User: How does this 86-residue minibinder sit on its target, DEBR0S3_03488g1_1 from Brettanomyces?

Target, possibly one domain of the protein: MLFLAPIHVIIYGFDLGSSSFHSFVASIAALKTLKRRDFGNFQHKVFPYQFLTQTIAPGLLALTAPYTLTPVGVSLLATSSIGGLLNLLWARPKCDEIKRKRNFIIDNVYGGDDDKGMESDDCKPLNKEFMKYHRWSLFFNMASIVSITAYSWVLSNGFLSLRK

Starting binder: MSVKETIFELFEIKFDLHDLAMYTMDEDLMKLANGTVFAVAAIFFGPDNDEEAEKILERFKRRVRRKLRRKAKEDPRAKELLEKLE

The predicted pose of the binder on its target:
């Protein structure tokens, strides 16, 4: 079990680090530097990896914990994993589907003019629907990040208990 | 306003700001939307006190209104959100 301790720490660091860096740093940088279509494409390529990590890493943490998990620890890992799973299988795919429909309209009706197409009567209902699923996606991502961050307390206490 | 109601209002403000930031591709609005995490944390780990929670919310809303006033000069969606926060 003790040989799994470094692995447990690496998995934790990757899950928390990758999800928080993408959510709070990379996404902001992309918003500043990319046009709307390119920003959407960037997020479409990166988010599946983040949500997959958020889904699987808590399970790997449970399997590699060198200490006994408390009920709180199990609950935090489960909450984080469920948030990742709902994003991976439901909220984010819905967002991407709506973006594809908007891009089809923009490309075929408005000549690829994102600004004109996004303000069109054809795209307004889609924008509203996108915002609905996007808010669910944000909620699940925040729940996952908050839960895995709180797990740092469980991890720290667990490792400190091993010194005895 | 209760602590629970205050936290729900903070989430609603975050979501409204995030939607506007995504629609306008505005990094300053996105940073502001992400700032709600600090306000929620301050309420959650602070005293369970309706007055203190409401004070934190009003401090955050004041910052949001200030930023939106600048953006509202050029974007009617920012003006609409500013009026909602009034």
């Amino acid at each position: 079990m003790l040989f799994l301790a470094p692995i447990h720490v690496i998995i934790y660091g990757f899950d928390l680090g990758s999800s928080s860096f993408h959510s709070f740093v990379a996404s902001i940088a992309a918003l500043k530097t990319l046009k709307r279509r390119d920003f959407g494409n960037f997020q479409h390529k990166v988010f599946p990896y983040q949500f997959l990590t958020q889904t699987i890493a808590p399970g790997l943490l449970a399997l590699t914990a060198p200490y006994t998990l408390t009920p709180v620890g199990v609950s935090l890992l489960a909450t984080s994993s469920i948030g990742g799973l709902l994003n991976l299988l439901w909220a984010r795919p819905k967002c991407d589907e709506i973006k594809r429909k908007r891009n089809f309209i923009i490309d075929n009706v408005y000549g690829g003019d994102d600004d004109k197409g996004m303000e069109s009567d054809d795209c307004k209902p889609l924008n509203k629907e996108f915002m609905k699923y996007h808010r669910w996606s944000l909620f699940f991502n925040m729940a996952s990040i908050v839960s895995i961050t709180a797990y740092s307390w469980v991890l720290s206490n667990g490792f400190l208990s091993l010194r005895k | 306003m209760s602590v629970k109601e205050t936290i729900f209002e903070l989430f609603e403000i975050k979501f409204d700001l995030h939607d506007l930031a995504m629609y306008t591709m505005d990094e300053d609005l996105m940073k502001l939307a992400n700032g709600t995490v600090f306000a929620v944390a301050a309420i959650f780990f602070g005293p369970d006190n309706d007055e203190e929670a409401e004070k934190i919310l009003e401090r955050f809303k004041r910052r949001v209104r200030r930023k939106l006033r600048r953006k509202a000069k050029e974007d009617p969606r920012a003006k609409e959100l500013l009026e909602k926060l009034e």

Reply: Every structure and binding effect described here is predicted by computation, with none measured experimentally. The binder's first helix lies against target Leu138 and Met142, and its Asp16 and Asp19 form salt bridges with target Arg135. The following loop and second helix meet target Phe24, Ile28, Leu31 and Phe39.

User: What does K14Y do?

Reply: Predicted affinity increases. In the first helix, binder Lys14 touches target Met142, while tyrosine also reaches Leu138. Its ring probably suits this nonpolar patch better than a charged chain. This design becomes the incumbent, on which subsequent mutations are built.

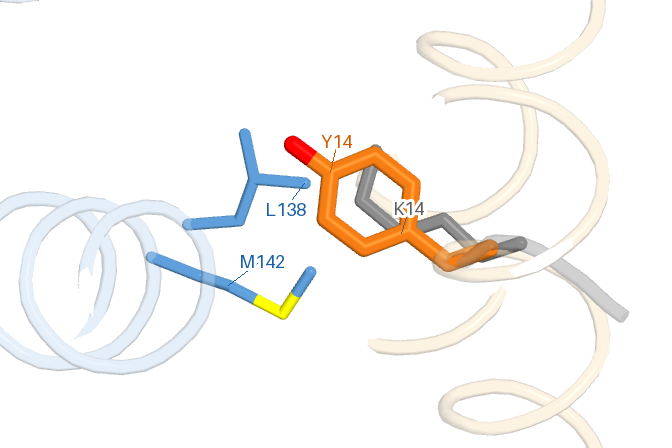
K14Y beside target Leu138 and Met142, with the old side chain gray, the new one orange and target residues blue. In every panel, a dashed line is a polar contact in that particular model; a bond that most other predictions lack is treated as absent in the text.

User: And R59K?

Reply: Predicted affinity is essentially unchanged. Neither side chain at this third-helix position makes lasting contact with the target, and the incumbent keeps Arg59.

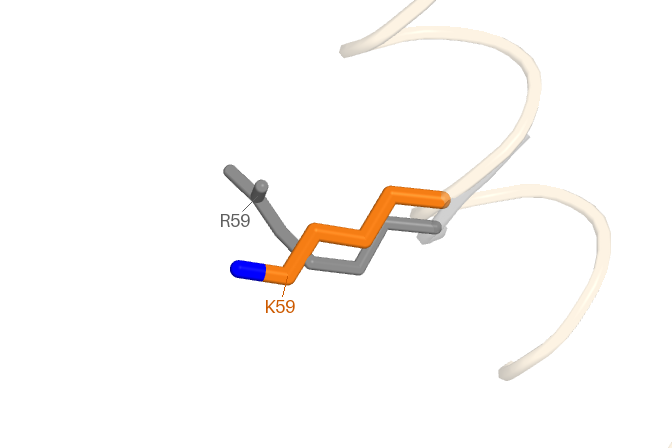
R59K, with no target residue near enough to draw.

User: What about E27A+T36A+F45V?

Reply: This second-helix combination is computed to be favorable and carries forward. Binder Ala27 stays against target Lys32 but trades Ile28 for Leu31. Binder Val45 keeps target Ala150 and Trp153 while releasing Thr149, and position 36 remains off the interface. Binder Phe38 gains target Phe24, and binder Phe44 gains Leu76 and Ala150. Smaller side chains may let the helix settle, though no single mutation can be credited.

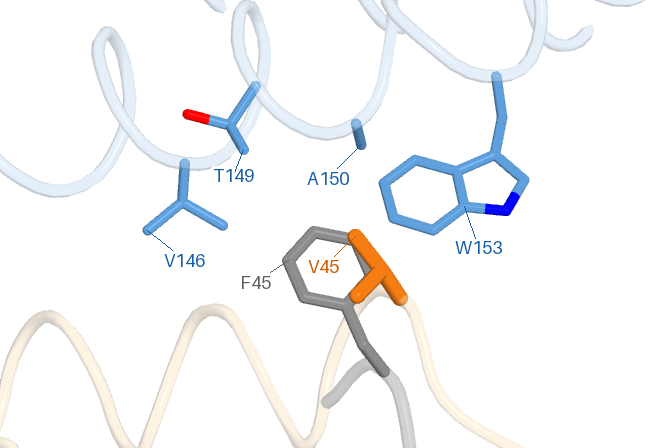
F45V with target Val146, Thr149, Ala150 and Trp153.

User: How does F15Y fare?

Reply: Predicted affinity decreases, so Phe15 stays. This first-helix residue rests against target Arg135, Leu138 and Phe139. Tyrosine loses Phe139, and binder Phe44 and Val45 also lose packing. The added hydroxyl may fit poorly in this largely nonpolar spot.

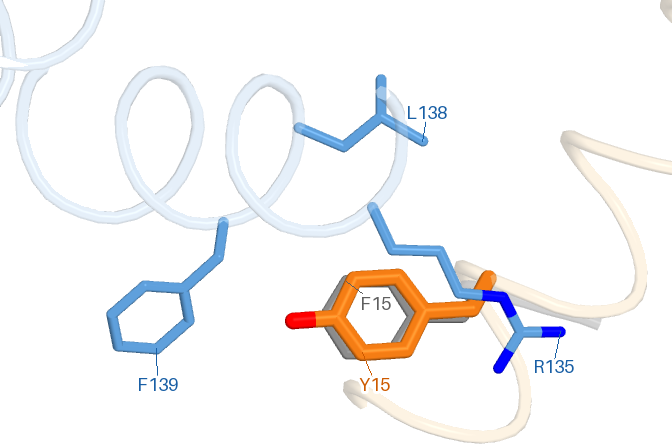
F15Y with target Arg135, Leu138 and Phe139.

User: What happens with H18V+N34F?

Reply: The pair is computed to be strongly unfavorable and is dropped. Binder Val18 keeps target Leu138 but lacks histidine's contact with His134. In the second helix, Phe34 adds target Ile28 to Phe24, yet binder Phe11 loses target Phe139 and Met142, and binder Val37 loses Phe24. Those losses may outweigh the new packing.

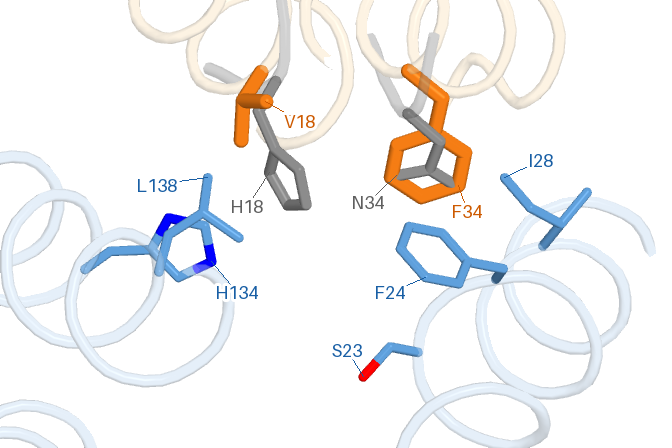
H18V+N34F with target Ser23, Phe24, Ile28, His134 and Leu138.

User: And M22Q+M25D+K31D?

Reply: Predicted affinity decreases sharply, and the incumbent stands. Binder Met22 and Met25 together cover target Leu31, Arg36 and Phe39, whereas their polar replacements hold nothing steadily. The binder shifts, and its residue 31 leaves target Ile28 to graze Met131 and His134. Losing the methionines' hydrophobic packing is a plausible cause.

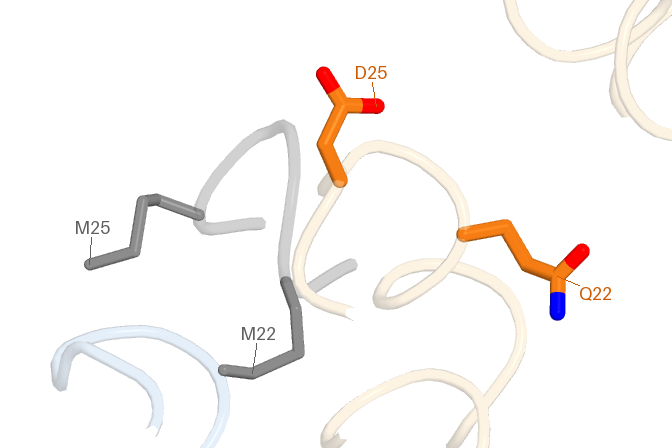
M22Q+M25D, with the old binder overlaid on the new pose and no target residue near enough to draw.

User: What does A27S+N34E+F44L give?

Reply: A large decrease in predicted affinity, so none is kept. In the incumbent, Ala27 meets target Leu31 and Lys32, Asn34 meets target Phe24, and Phe44 meets target Leu76, Val146 and Ala150. The variant cannot be placed reliably, so its contacts offer no explanation.

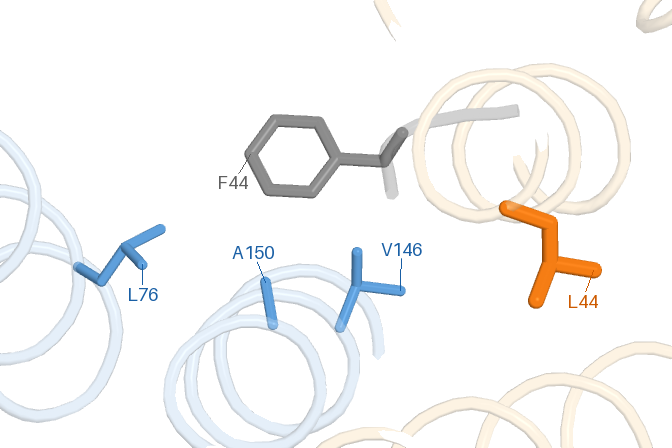
F44L overlaid on the earlier design's pose, with target Leu76, Val146 and Ala150.

User: How about A41E+R62E?

Reply: Predicted affinity increases, and both join the incumbent. In the second helix, binder Ala41 touches only target Val146, while the longer glutamate also reaches Thr149. Binder position 62, in the third helix, stays off the interface. The extra reach may help, but this round does not isolate it.

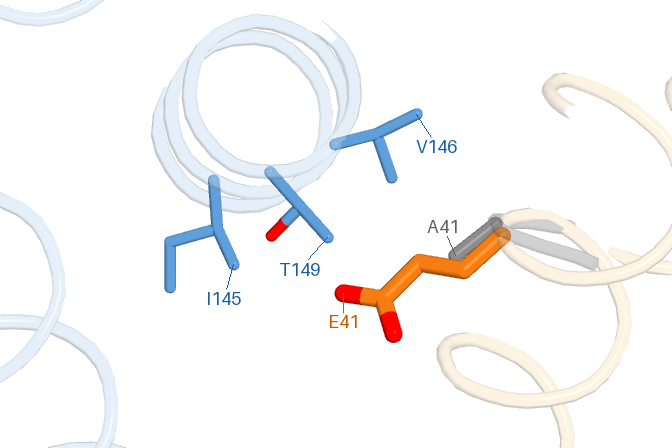
A41E with target Ile145, Val146 and Thr149.

User: And F15L+K31E+E41D?

Reply: The set is computed to be roughly neutral and is not adopted. Binder Glu31 forms a salt bridge with target Lys32 and packs against Ile28, which lysine only brushes. However, binder Leu15 loses target Phe139, and binder Asp41 loses Val146. Gains and losses may cancel.

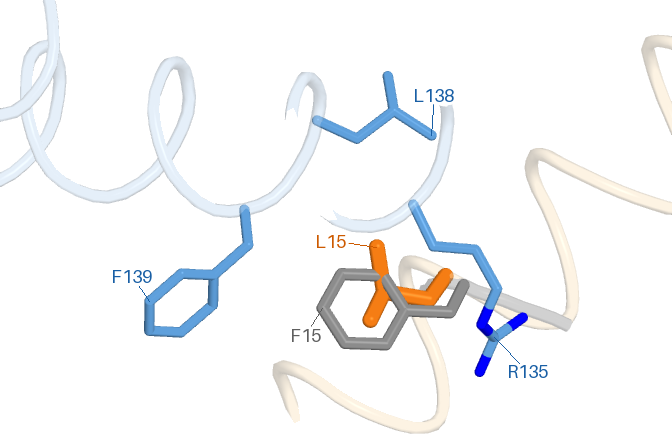
F15L with target Arg135, Leu138 and Phe139.

User: What comes of Y23D+N34Q?

Reply: It is computed to be unfavorable, leaving the incumbent in place. Binder Asp23 keeps the backbone hydrogen bond to target Arg36 but lacks tyrosine's hydrogen bond to Glu119, whose charge may also repel it. Binder Gln34 keeps target Phe24 and adds Ile28 and a hydrogen bond to the Ser23 backbone, apparently without compensating.

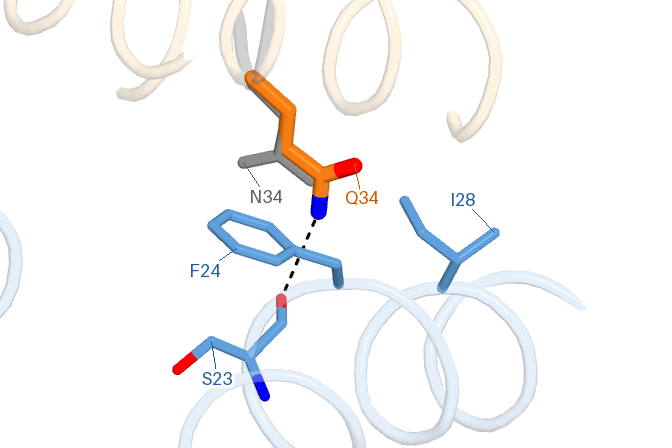
N34Q with target Ser23, Phe24 and Ile28.

User: What about Y23M+M25E+N34K?

Reply: Predicted affinity decreases greatly, and the set is discarded. Binder Met23 loses tyrosine's bonds to target Arg36 and Glu119. In the loop, Glu25 only skims target Leu31 and Arg36 and loses Phe39, suggesting that charge substitutes poorly for methionine here. Binder Lys34 does gain a hydrogen bond to the backbone of target Ser23.

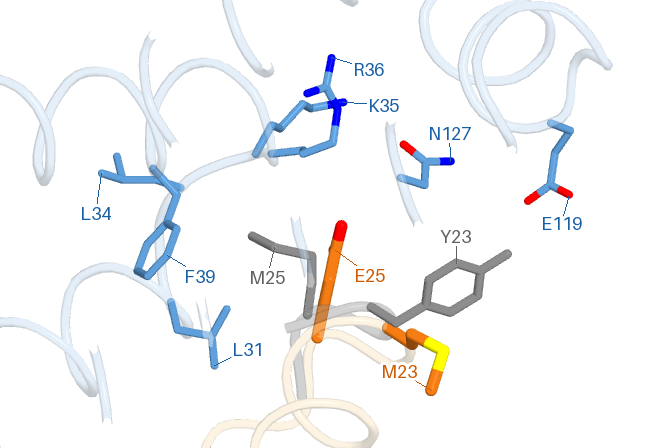
Y23M+M25E with target residues including Leu31, Arg36, Phe39 and Glu119.

User: And N34I+E41F?

Reply: This round is computed to be highly unfavorable, so neither stays. Binder Ile34 adds target Ile28, but binder Phe41 gives up Val146 and Thr149. Binder Phe11 and Phe38 lose packing too, so the new shapes may disturb how both helices sit.

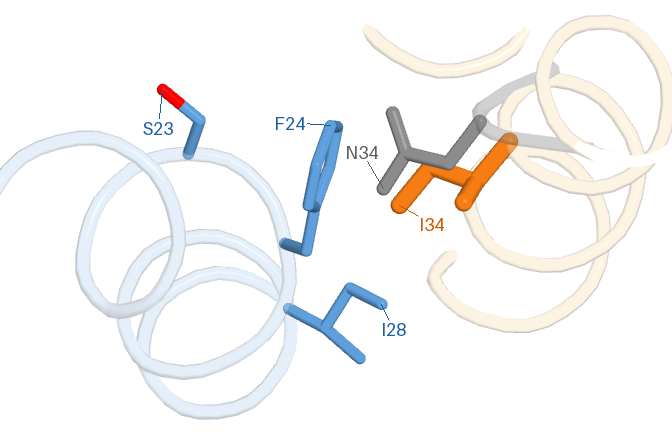
N34I with target Ser23, Phe24 and Ile28.

User: How does Y23N+M30F+V40M do?

Reply: Predicted affinity decreases steeply, and the incumbent holds. Binder Asn23 lacks the hydrogen bonds to target Arg36 and Glu119. In the second helix, Phe30 meets the same target residues as methionine (Ser27, Ile28 and Leu31), while Met40 keeps target Met142 but loses Val146. The lost contacts could explain the result, though the mutations' effects cannot be separated.

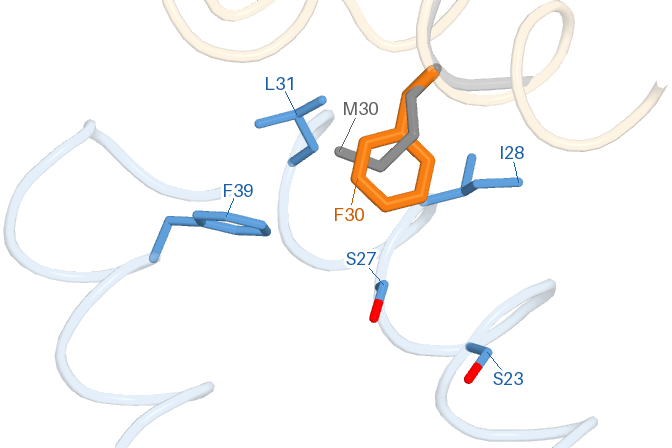
M30F with target Ser23, Ser27, Ile28, Leu31 and Phe39.

User: What does D48L+K67Y do?

Reply: The pair is computed to be favorable and enters the incumbent. Neither binder position, 48 in a loop or 67 in the third helix, steadily touches the target before or after. Binder Val45 exchanges packing against target Trp153 for a backbone hydrogen bond to it. The contacts do not clearly explain the gain, which may be indirect.

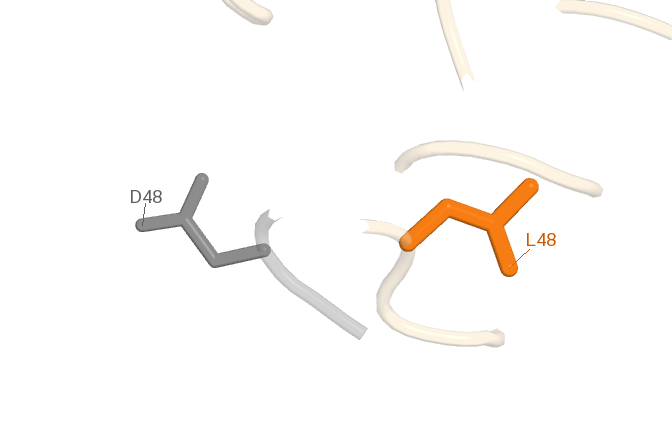
D48L, with the old binder overlaid on the new pose and no target residue near enough to draw.

User: And D16E+E41V+F44P?

Reply: There is a large decrease in predicted affinity, and the set is rejected. Binder Glu16 preserves the salt bridge to target Arg135, but binder Val41 loses the hydrogen bond to Thr149, and binder Pro44 loses Val146 and Ala150. Binder Val45 and Arg77 also shed contacts. Proline may distort the second helix as well as removing a broad packing surface.

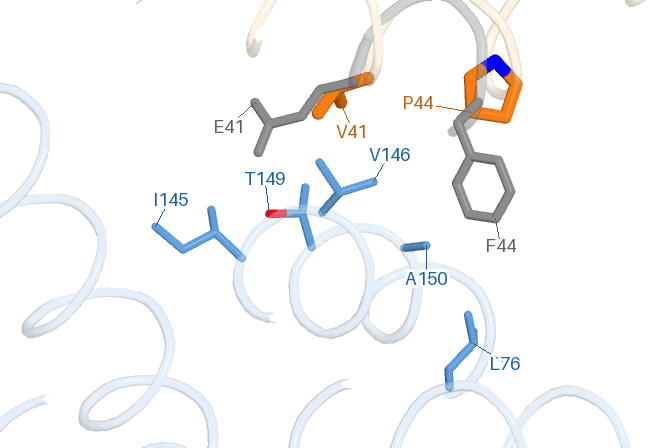
E41V+F44P with target Leu76, Ile145, Val146, Thr149 and Ala150.

User: What about M22R?

Reply: Predicted affinity stays about level, and Met22 remains. Binder Arg22 loses the backbone hydrogen bond to target Arg36 but still lies against Phe39, probably using its long hydrocarbon stem much as methionine does.

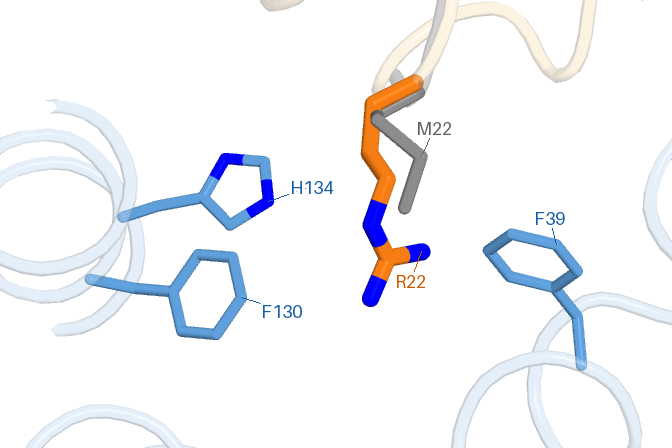
M22R with target Phe39, Phe130 and His134.

User: Which design comes out best, and what does this target want?

Reply: The best carries K14Y+E27A+T36A+A41E+F45V+D48L+R62E+K67Y, with a confidently modelled interface and a large increase in predicted affinity over the start.

Final binder: MSVKETIFELFEIYFDLHDLAMYTMDADLMKLANGAVFAVEAIFVGPLNDEEAEKILERFKERVRRYLRRKAKEDPRAKELLEKLE

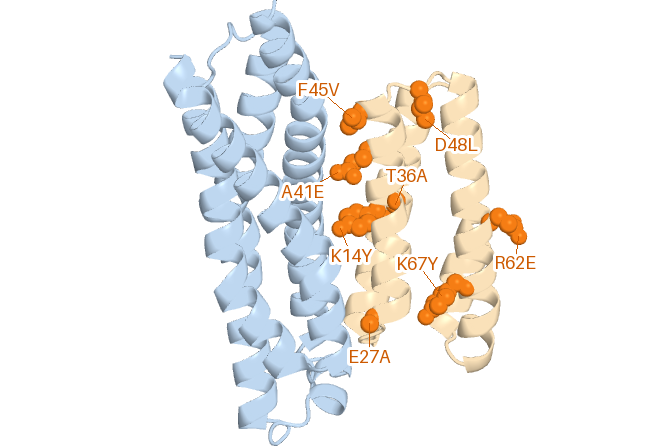
The final complex, with the target pale blue, the binder pale orange and side chains that differ from the start as orange spheres.

The predictions favor aromatic binder residues at 11, 14 and 15 against target Leu138, Phe139 and Met142, with tyrosine at 14 but phenylalanine at 15. Acidic residues at 16 and 19 pair with target Arg135. Binder position 22 appears to want a long chain that packs against target Phe39, position 25 a hydrophobic one, and position 23 a tyrosine reaching target Glu119.

Along the second helix, the favored design has small residues at 27 and 45, nonpolar packing from Met30, Val37, Phe38, Val40 and Phe44, and Glu41 reaching target Thr149. The predictions discourage acidic residues at 23 or 25, proline at 44, and phenylalanine or valine at 41. Every replacement of binder Asn34 also comes with lower predicted affinity, even when it adds contacts. These cautions rest on combined mutations, so each is less certain than the single-mutation results at 14 and 15.